Mutating a nanobody against FlgN

The target, FlgN from Eubacteriales: MTSQGIENFLSYLRETEQRYHMAEADEQEANNETQDILHSLELQDHDYHGFARLSKELREVRQKRRAAKDTMSETAPVLDWIDQNRPIIKSLERLLGDVRKAEKSTANRIYTPRARRDSNA

The starting nanobody: EVQLLESGGGEVQPGGSLRLSCAASGFTVSDNPMSWYRQAPGKQREWVSVISSSGNIAYAESVKGRFTISRDNAKNTLYLQMSSLRAEDTAVYYCAKRQGYSYRGPKYWGQGTLVTVKP

Predicted complex (target, then binder):
């Protein structure tokens, strides 16, 4: 379909924006979890197994946080481009609509073969 | 100049509701991700919610199902509808805007509006 490349690009932009904002939320929740773990280490009594468990949890939360920060850093240039180019993106959305109309018009054309006029006149 | 002015804070009973407003100037709210943060006494400022320029929304787990972020593009205003309020929601609430996506965290903050949930 002629429209597919345009649609793929616009979908990529939307998906990339979603990835950034999901990663931002992940980082913030990881920050909250980190504070809970540090609070427990500071203010609660733990045995060896409790310290081992909290250490494992902290490692996992910090890895999640780093992955989220990496995703944000990777996608940020695309989001900055989106912000700087909103009129162009709107123009592409209009173009997609126009191409889809053209595709629909050609796909809906009913071909009715006319009887070939074989005139032996 | 970017300016953010929060309003709508006050005292409320547990289970009550408040709507916070953030009047923005110097930029278009709908073209930017906008956030709410809060800071309880003696605690670090924590993220509450974000709405992206395309309208994607996320909430901190502590407020999901009770708070709703929204915006009114005609008034260039961000909102936080808070319901089922609890004592732990007592805090100064800030709206925030970042400068671009490459800059980490918000750069612009309002002065804040106090929400007190009384026992």
């Amino acid at each position: 379909m002629t429209s597919q490349g345009i649609e793929n690009f616009l979908s990529y932009l939307r998906e990339t924006e979603q990835r950034y904002h999901m990663a931002e939320a992940d980082e913030q929740e990881a920050n909250n979890e980190t504070q809970d773990i540090l609070h427990s280490l500071e203010l609660q009594d733990h045995d060896y197994h409790g310290f081992a468990r909290l250490s494992k949890e902290l490692r996992e939360v910090r890895q999640k946080r780093r992955a989220a920060k990496d995703t944000m850093s990777e996608t940020a240039p695309v989001l900055d481009w989106i912000d700087q180019n909103r009129p162009i993106i709107k123009s592409l959305e209009r173009l997609l609509g126009d191409v889809r109309k053209a595709e629909k018009s050609t796909a809906n054309r009913i071909y009715t073969p006319r009887a070939r006029r074989d005139s032996n006149a | 100049e970017v300016q953010l002015l929060e309003s709508g804070g006050g005292e409320v009973q547990p289970g009550g509701s408040l709507r916070l407003s953030c009047a923005a100037s110097g930029f278009t709210v709908s073209d930017n991700p906008m956030s709410w943060y809060r800071q309880a006494p003696g605690k670090q400022r924590e993220w509450v919610s974000v709405i992206s320029s395309s309208g994607n929304i996320a909430y901190a787990e502590s407020v999901k199902g009770r708070f709703t972020i929204s915006r009114d593009n005609a008034k260039n205003t961000l909102y936080l509808q808070m319901s089922s309020l609890r004592a732990e929601d007592t805090a100064v609430y800030y709206c925030a805007k970042r400068q671009g996506y490459s800059y980490r965290g918000p750069k612009y903050w309002g002065q804040g509006t106090l929400v007190t949930v009384k026992p």

The site is a helical surface of FlgN, where Y20 and H21 lie among the acidic E17, E24, D80 and D83 and the basic R86. All structures and changes in binding described here come from computation rather than measurement. Numbering runs sequentially along each chain, without an antibody scheme. Every mutation is in the nanobody, and each variant is compared with the parent sequence, the best design so far.

1. S53D, R98Y and R104Y come together. In CDR2, S53 hydrogen-bonds to target E17 and R86. In CDR3, R98 contacts target Y20 and forms a salt bridge with E24, while R104 lies against target K69. The variant underperforms severely in silico and has no reliable pose. Placing an acid beside E17 and removing the salt bridge may both contribute.

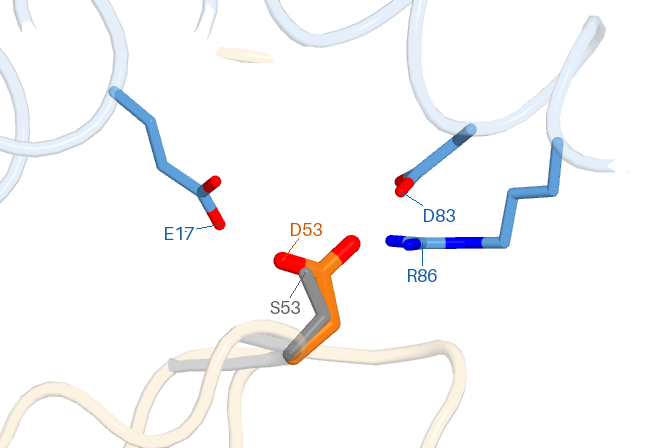
S53D laid onto the parent pose, with the old side chain gray, the new one orange, and target E17, D83 and R86 blue. Dashes in these pictures mark polar contacts in a single prediction; a bond that most other predictions lack is treated as absent in the text.

2. S52V, N56S and P106E replace a serine resting on target H21, an asparagine grazing target Q18, and a CDR3 proline with no lasting partner. Predicted binding is essentially unchanged, so the parent stays. V52 keeps the H21 contact and S56 hydrogen-bonds to Q18, but hydrogen bonds lost elsewhere, to target R86 and Y20, may offset the gains.

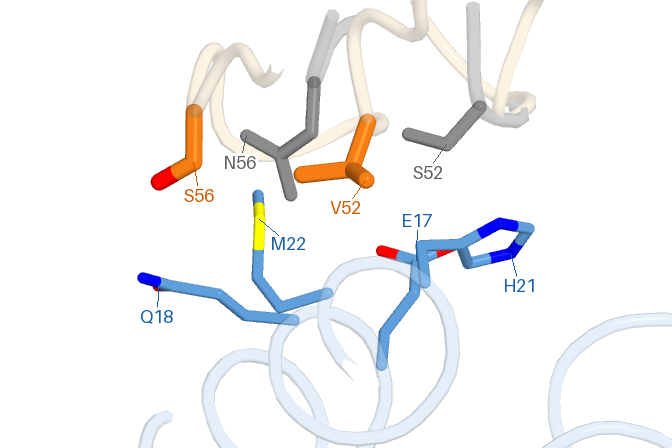
S52V and N56S beside target E17, Q18, H21 and M22.

3. P106E alone replaces the same proline. It is predicted to impair binding greatly, and no dependable pose emerges. Direct contacts do not explain this, although proline may restrain the loop's shape.

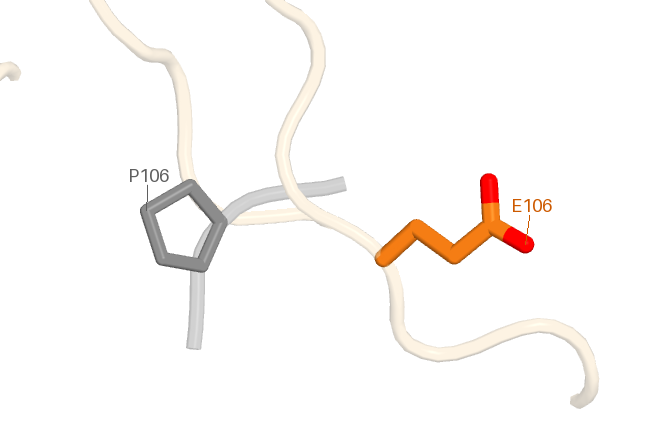
P106E laid onto the parent pose, with no target residue close enough to draw.

4. S52V and I57T alter CDR2, where S52 meets target H21 and I57 makes no consistent contact. The modelled interface improves, and both mutations enter the parent sequence. V52 packs against target E17 as well as H21, while T57 only brushes target M22. Nanobody D31 gains a salt bridge to target K90 and N56 a hydrogen bond to target Q18, though hydrogen bonds to target Y20 disappear. Valine's larger nonpolar surface may help, but neither mutation is isolated.

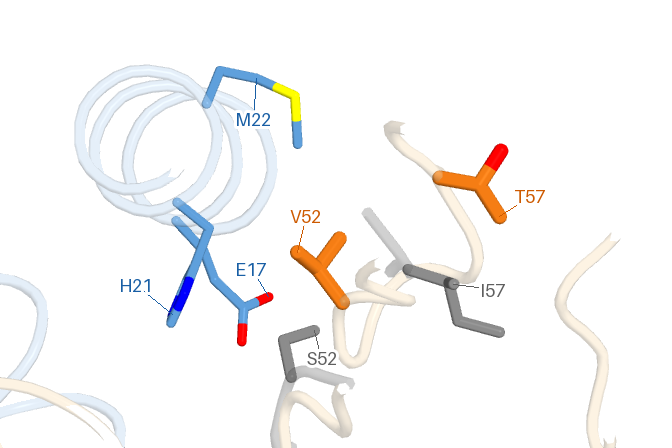
S52V and I57T beside target E17, H21 and M22.

5. D31T and G100F change a CDR1 aspartate that engages target R86 and K90, and a CDR3 glycine that skims target D80 and D83. The pair is predicted to destabilize the complex sharply, leaving its geometry uncertain. Threonine cannot keep the salt bridge to K90, and phenylalanine may crowd a position suited to glycine.

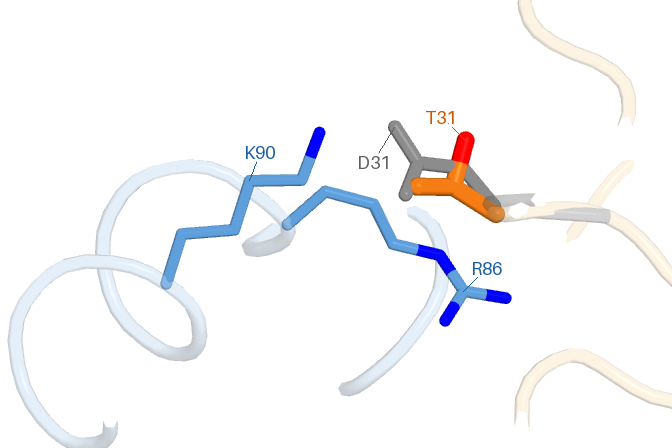
D31T laid onto the parent pose beside target R86 and K90.

6. Y101W and G105R both fall in CDR3. Y101 nestles against target Y20, H21, L79 and D80 and hydrogen-bonds to H21, while G105 has a backbone hydrogen bond with target E24. This variant is predicted to bind more weakly. Without a trustworthy pose, the cause could lie with either enlarged side chain.

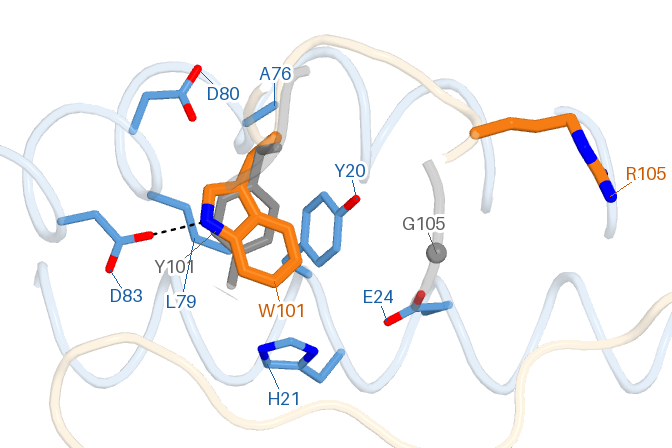
Y101W and G105R with target residues including Y20, H21, E24 and D80.

7. Y101W by itself replaces that closely packed tyrosine. The modelled interface deteriorates drastically, again without a credible pose, so tryptophan needs no help from G105R to cause a loss. It is still aromatic, but probably too bulky, and it lacks tyrosine's hydroxyl.

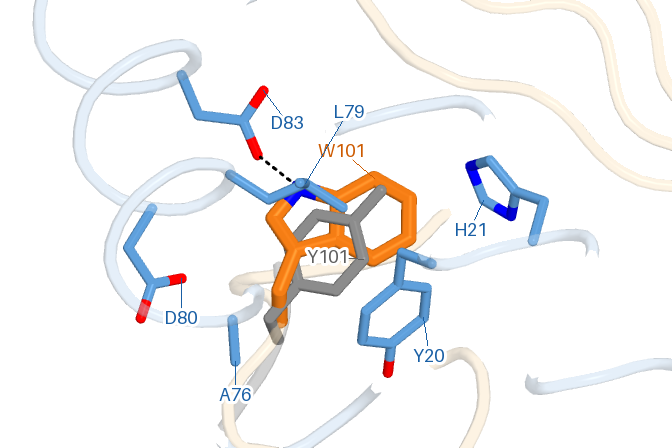
Y101W among target Y20, H21, A76, L79, D80 and D83.

8. Y101R puts a positive charge where the tyrosine meets target H21 and D80. Binding is predicted to be far weaker, and no pose is convincing. Nearby acids apparently cannot compensate for the loss of a flat, well-packed ring.

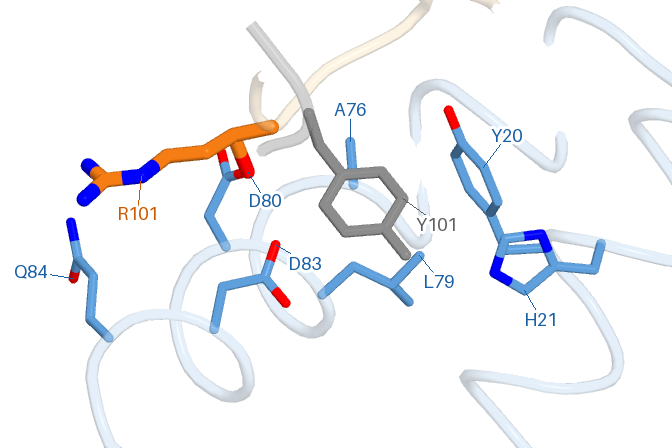
Y101R with target residues including Y20, H21, D80 and D83.

9. P33R, R98K and Y101L replace a CDR1 proline lying on target H21, the arginine paired with target E24, and the same tyrosine. In silico, the variant underperforms by a wide margin and cannot be placed reliably. Leucine lacks both ring and hydroxyl, consistent with a need for tyrosine, but the other mutations may share the blame.

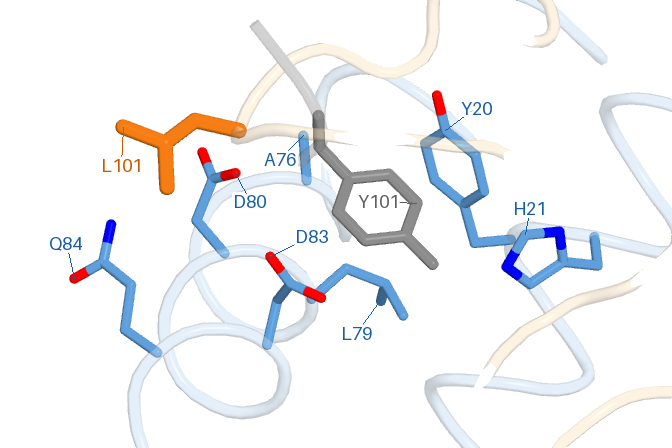
Y101L laid onto the parent pose near target Y20, H21, L79 and D80.

10. P106E returns, now in the parent carrying V52 and T57, where the proline still has no lasting target contact. It is predicted to improve binding and is carried forward. E106 finds no steady partner either, but nanobody N32 gains a hydrogen bond to target R86, and P33 and S53 add contacts with target E17 as V52 loses its own. The effect is probably indirect. Given variant 3, it appears to depend on the CDR2 sequence.

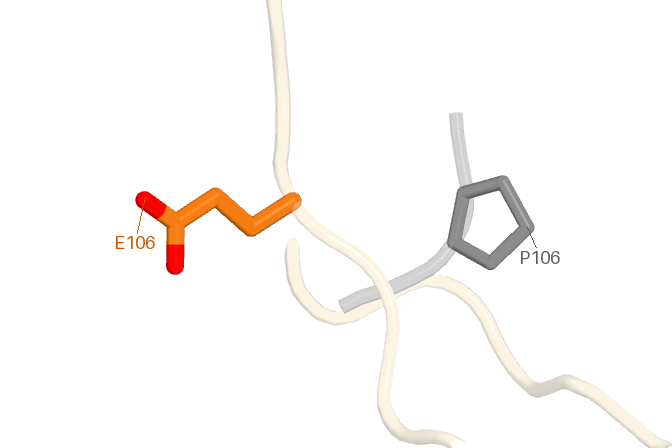
P106E with the old binder laid onto the new pose and no target residue close enough to draw.

11. R98T and R104G remove two CDR3 arginines. R98 packs and hydrogen-bonds with target Y20 and pairs with E24, whereas R104 now has no regular partner. The change is predicted to destabilize the complex greatly, and yields no reliable pose. Losing R98's contacts, or positive charge near an acidic surface, could be responsible.

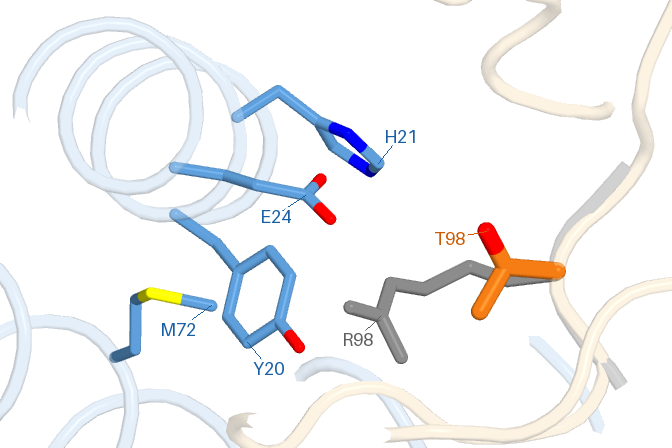
R98T laid onto the parent pose beside target Y20, H21, E24 and M72.

12. N56S and R98T shorten an asparagine hydrogen-bonded to target Q18 and the arginine that holds target Y20 and E24. The modelled interface deteriorates. S56 scarcely reaches Q18 and T98 only grazes E24, which suggests that the shorter side chains give up contacts without replacing them.

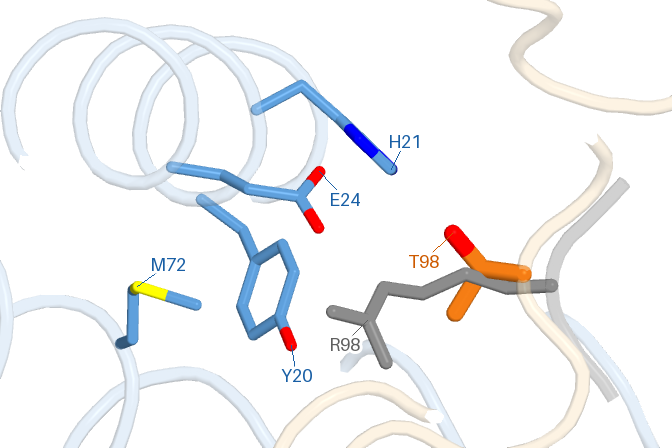
R98T beside target Y20, H21, E24 and M72.

13. R104G alone removes the arginine that lacks a regular partner. The variant performs about equally in silico and is not retained. Glycine makes no lasting contact either, so the loss in variant 11 probably reflects R98T or the combination.

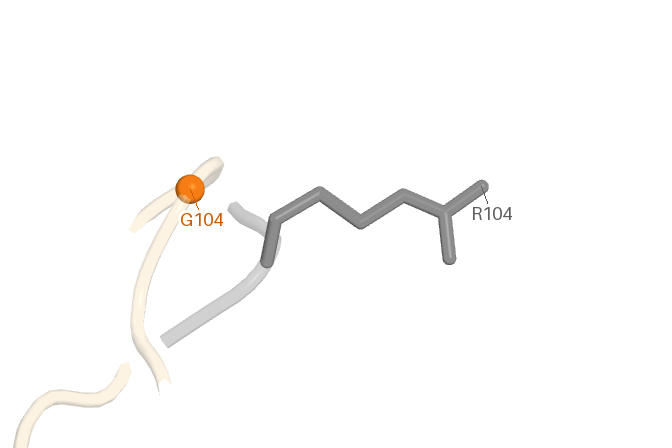
R104G, with no target residue close enough to draw.

14. N56S and R98T, at the positions facing target Q18, Y20 and E24, are joined by Q99R, at a CDR3 glutamine that brushes target D83. The variant is predicted to bind more tightly and becomes the parent sequence. S56 hydrogen-bonds to Q18, T98 lightly touches target H21 and D83, and framework W47 gains packing against target E29. Only Q99R separates this from variant 12, so it accounts for the reversal, yet R99 itself hardly reaches D83. It may act by restoring the loop's positive charge, since its direct contacts explain little.

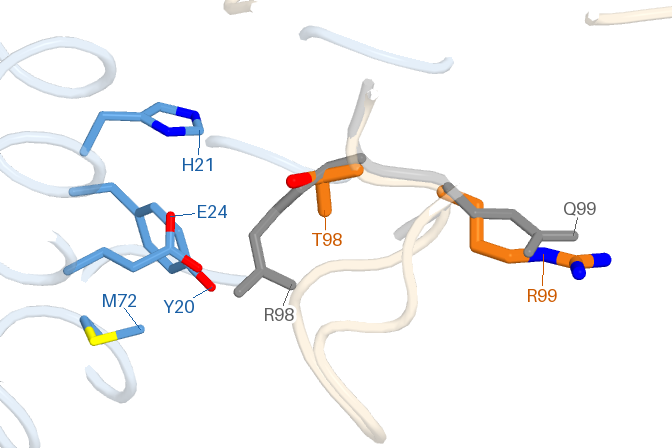
R98T and Q99R with target Y20, H21, E24 and M72.

15. P33E replaces the proline packed against target E17 and H21. It is predicted to impair binding severely, with no dependable pose. Glutamate plausibly repels E17 while sacrificing the compact ring that fits there.

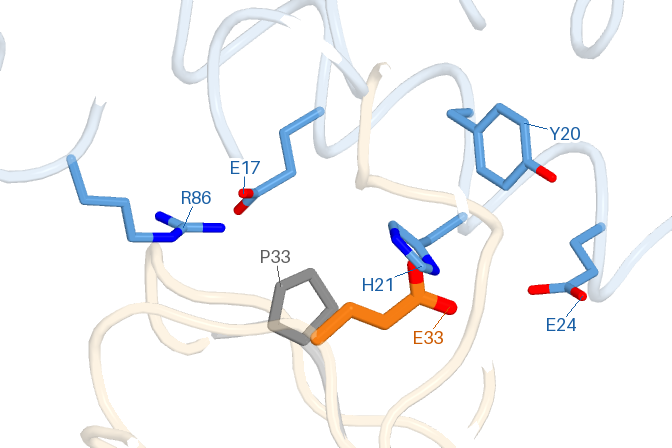
P33E laid onto the parent pose near target E17, H21 and E24.

16. N32Y enlarges the CDR1 asparagine that hydrogen-bonds to target R86 and rests against it. The variant underperforms heavily in silico, and its pose is unresolved. Tyrosine may be too large to preserve this close polar contact.

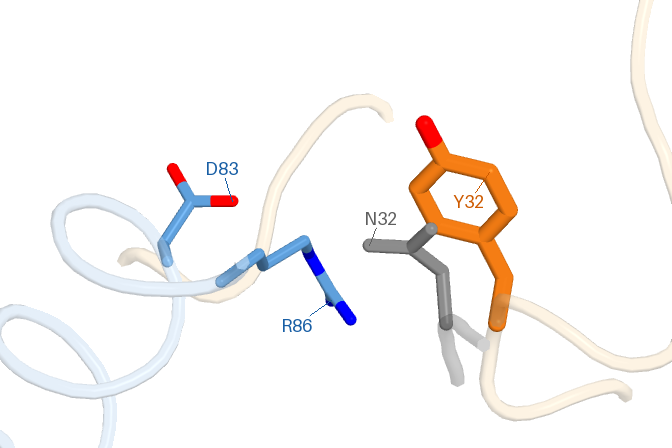
N32Y beside target D83 and R86.

The best design is variant 14, carrying S52V, N56S, I57T, R98T, Q99R and P106E. It is predicted to bind far more tightly than the starting nanobody, although its interface is modelled with only moderate confidence.

Its sequence: EVQLLESGGGEVQPGGSLRLSCAASGFTVSDNPMSWYRQAPGKQREWVSVIVSSGSTAYAESVKGRFTISRDNAKNTLYLQMSSLRAEDTAVYYCAKTRGYSYRGEKYWGQGTLVTVKP

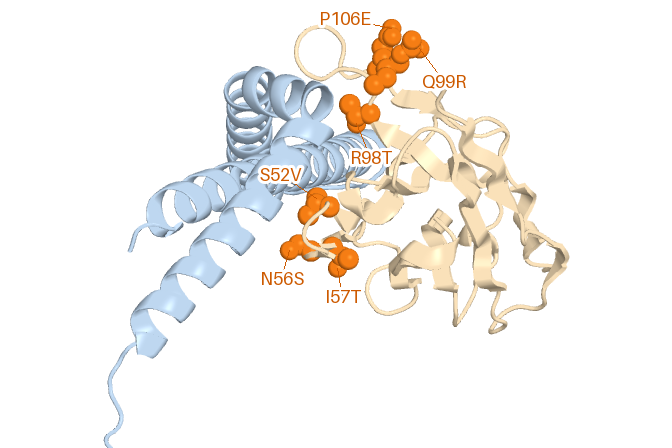
The final complex, with FlgN pale blue, the nanobody pale orange, and side chains that differ from the start as orange spheres.

The predictions favor a binder anchored by tyrosine at 101, packed among target Y20, H21, A76, L79, D80 and D83. Compact nonpolar residues, P33, V50 and V52, also cover target H21, while framework W47 lies on target A25, Q28 and E29. Small polar side chains suit the surroundings: D31 and N32 for target K90 and R86, S53 for E17, S56 for Q18, and S102 for D80. Positive charge in CDR3 also appears favored, with K97 and K107 pairing with target D83 and E24, and arginine at 99 when 98 is threonine.

The predictions disfavor replacing Y101, placing an acid at 33 or a bulky ring at 32, and probably removing R98 without compensation. Glutamate at 106 is favored alongside V52 and T57 but strongly disfavored alone, so its predicted benefit should not be assumed in another sequence.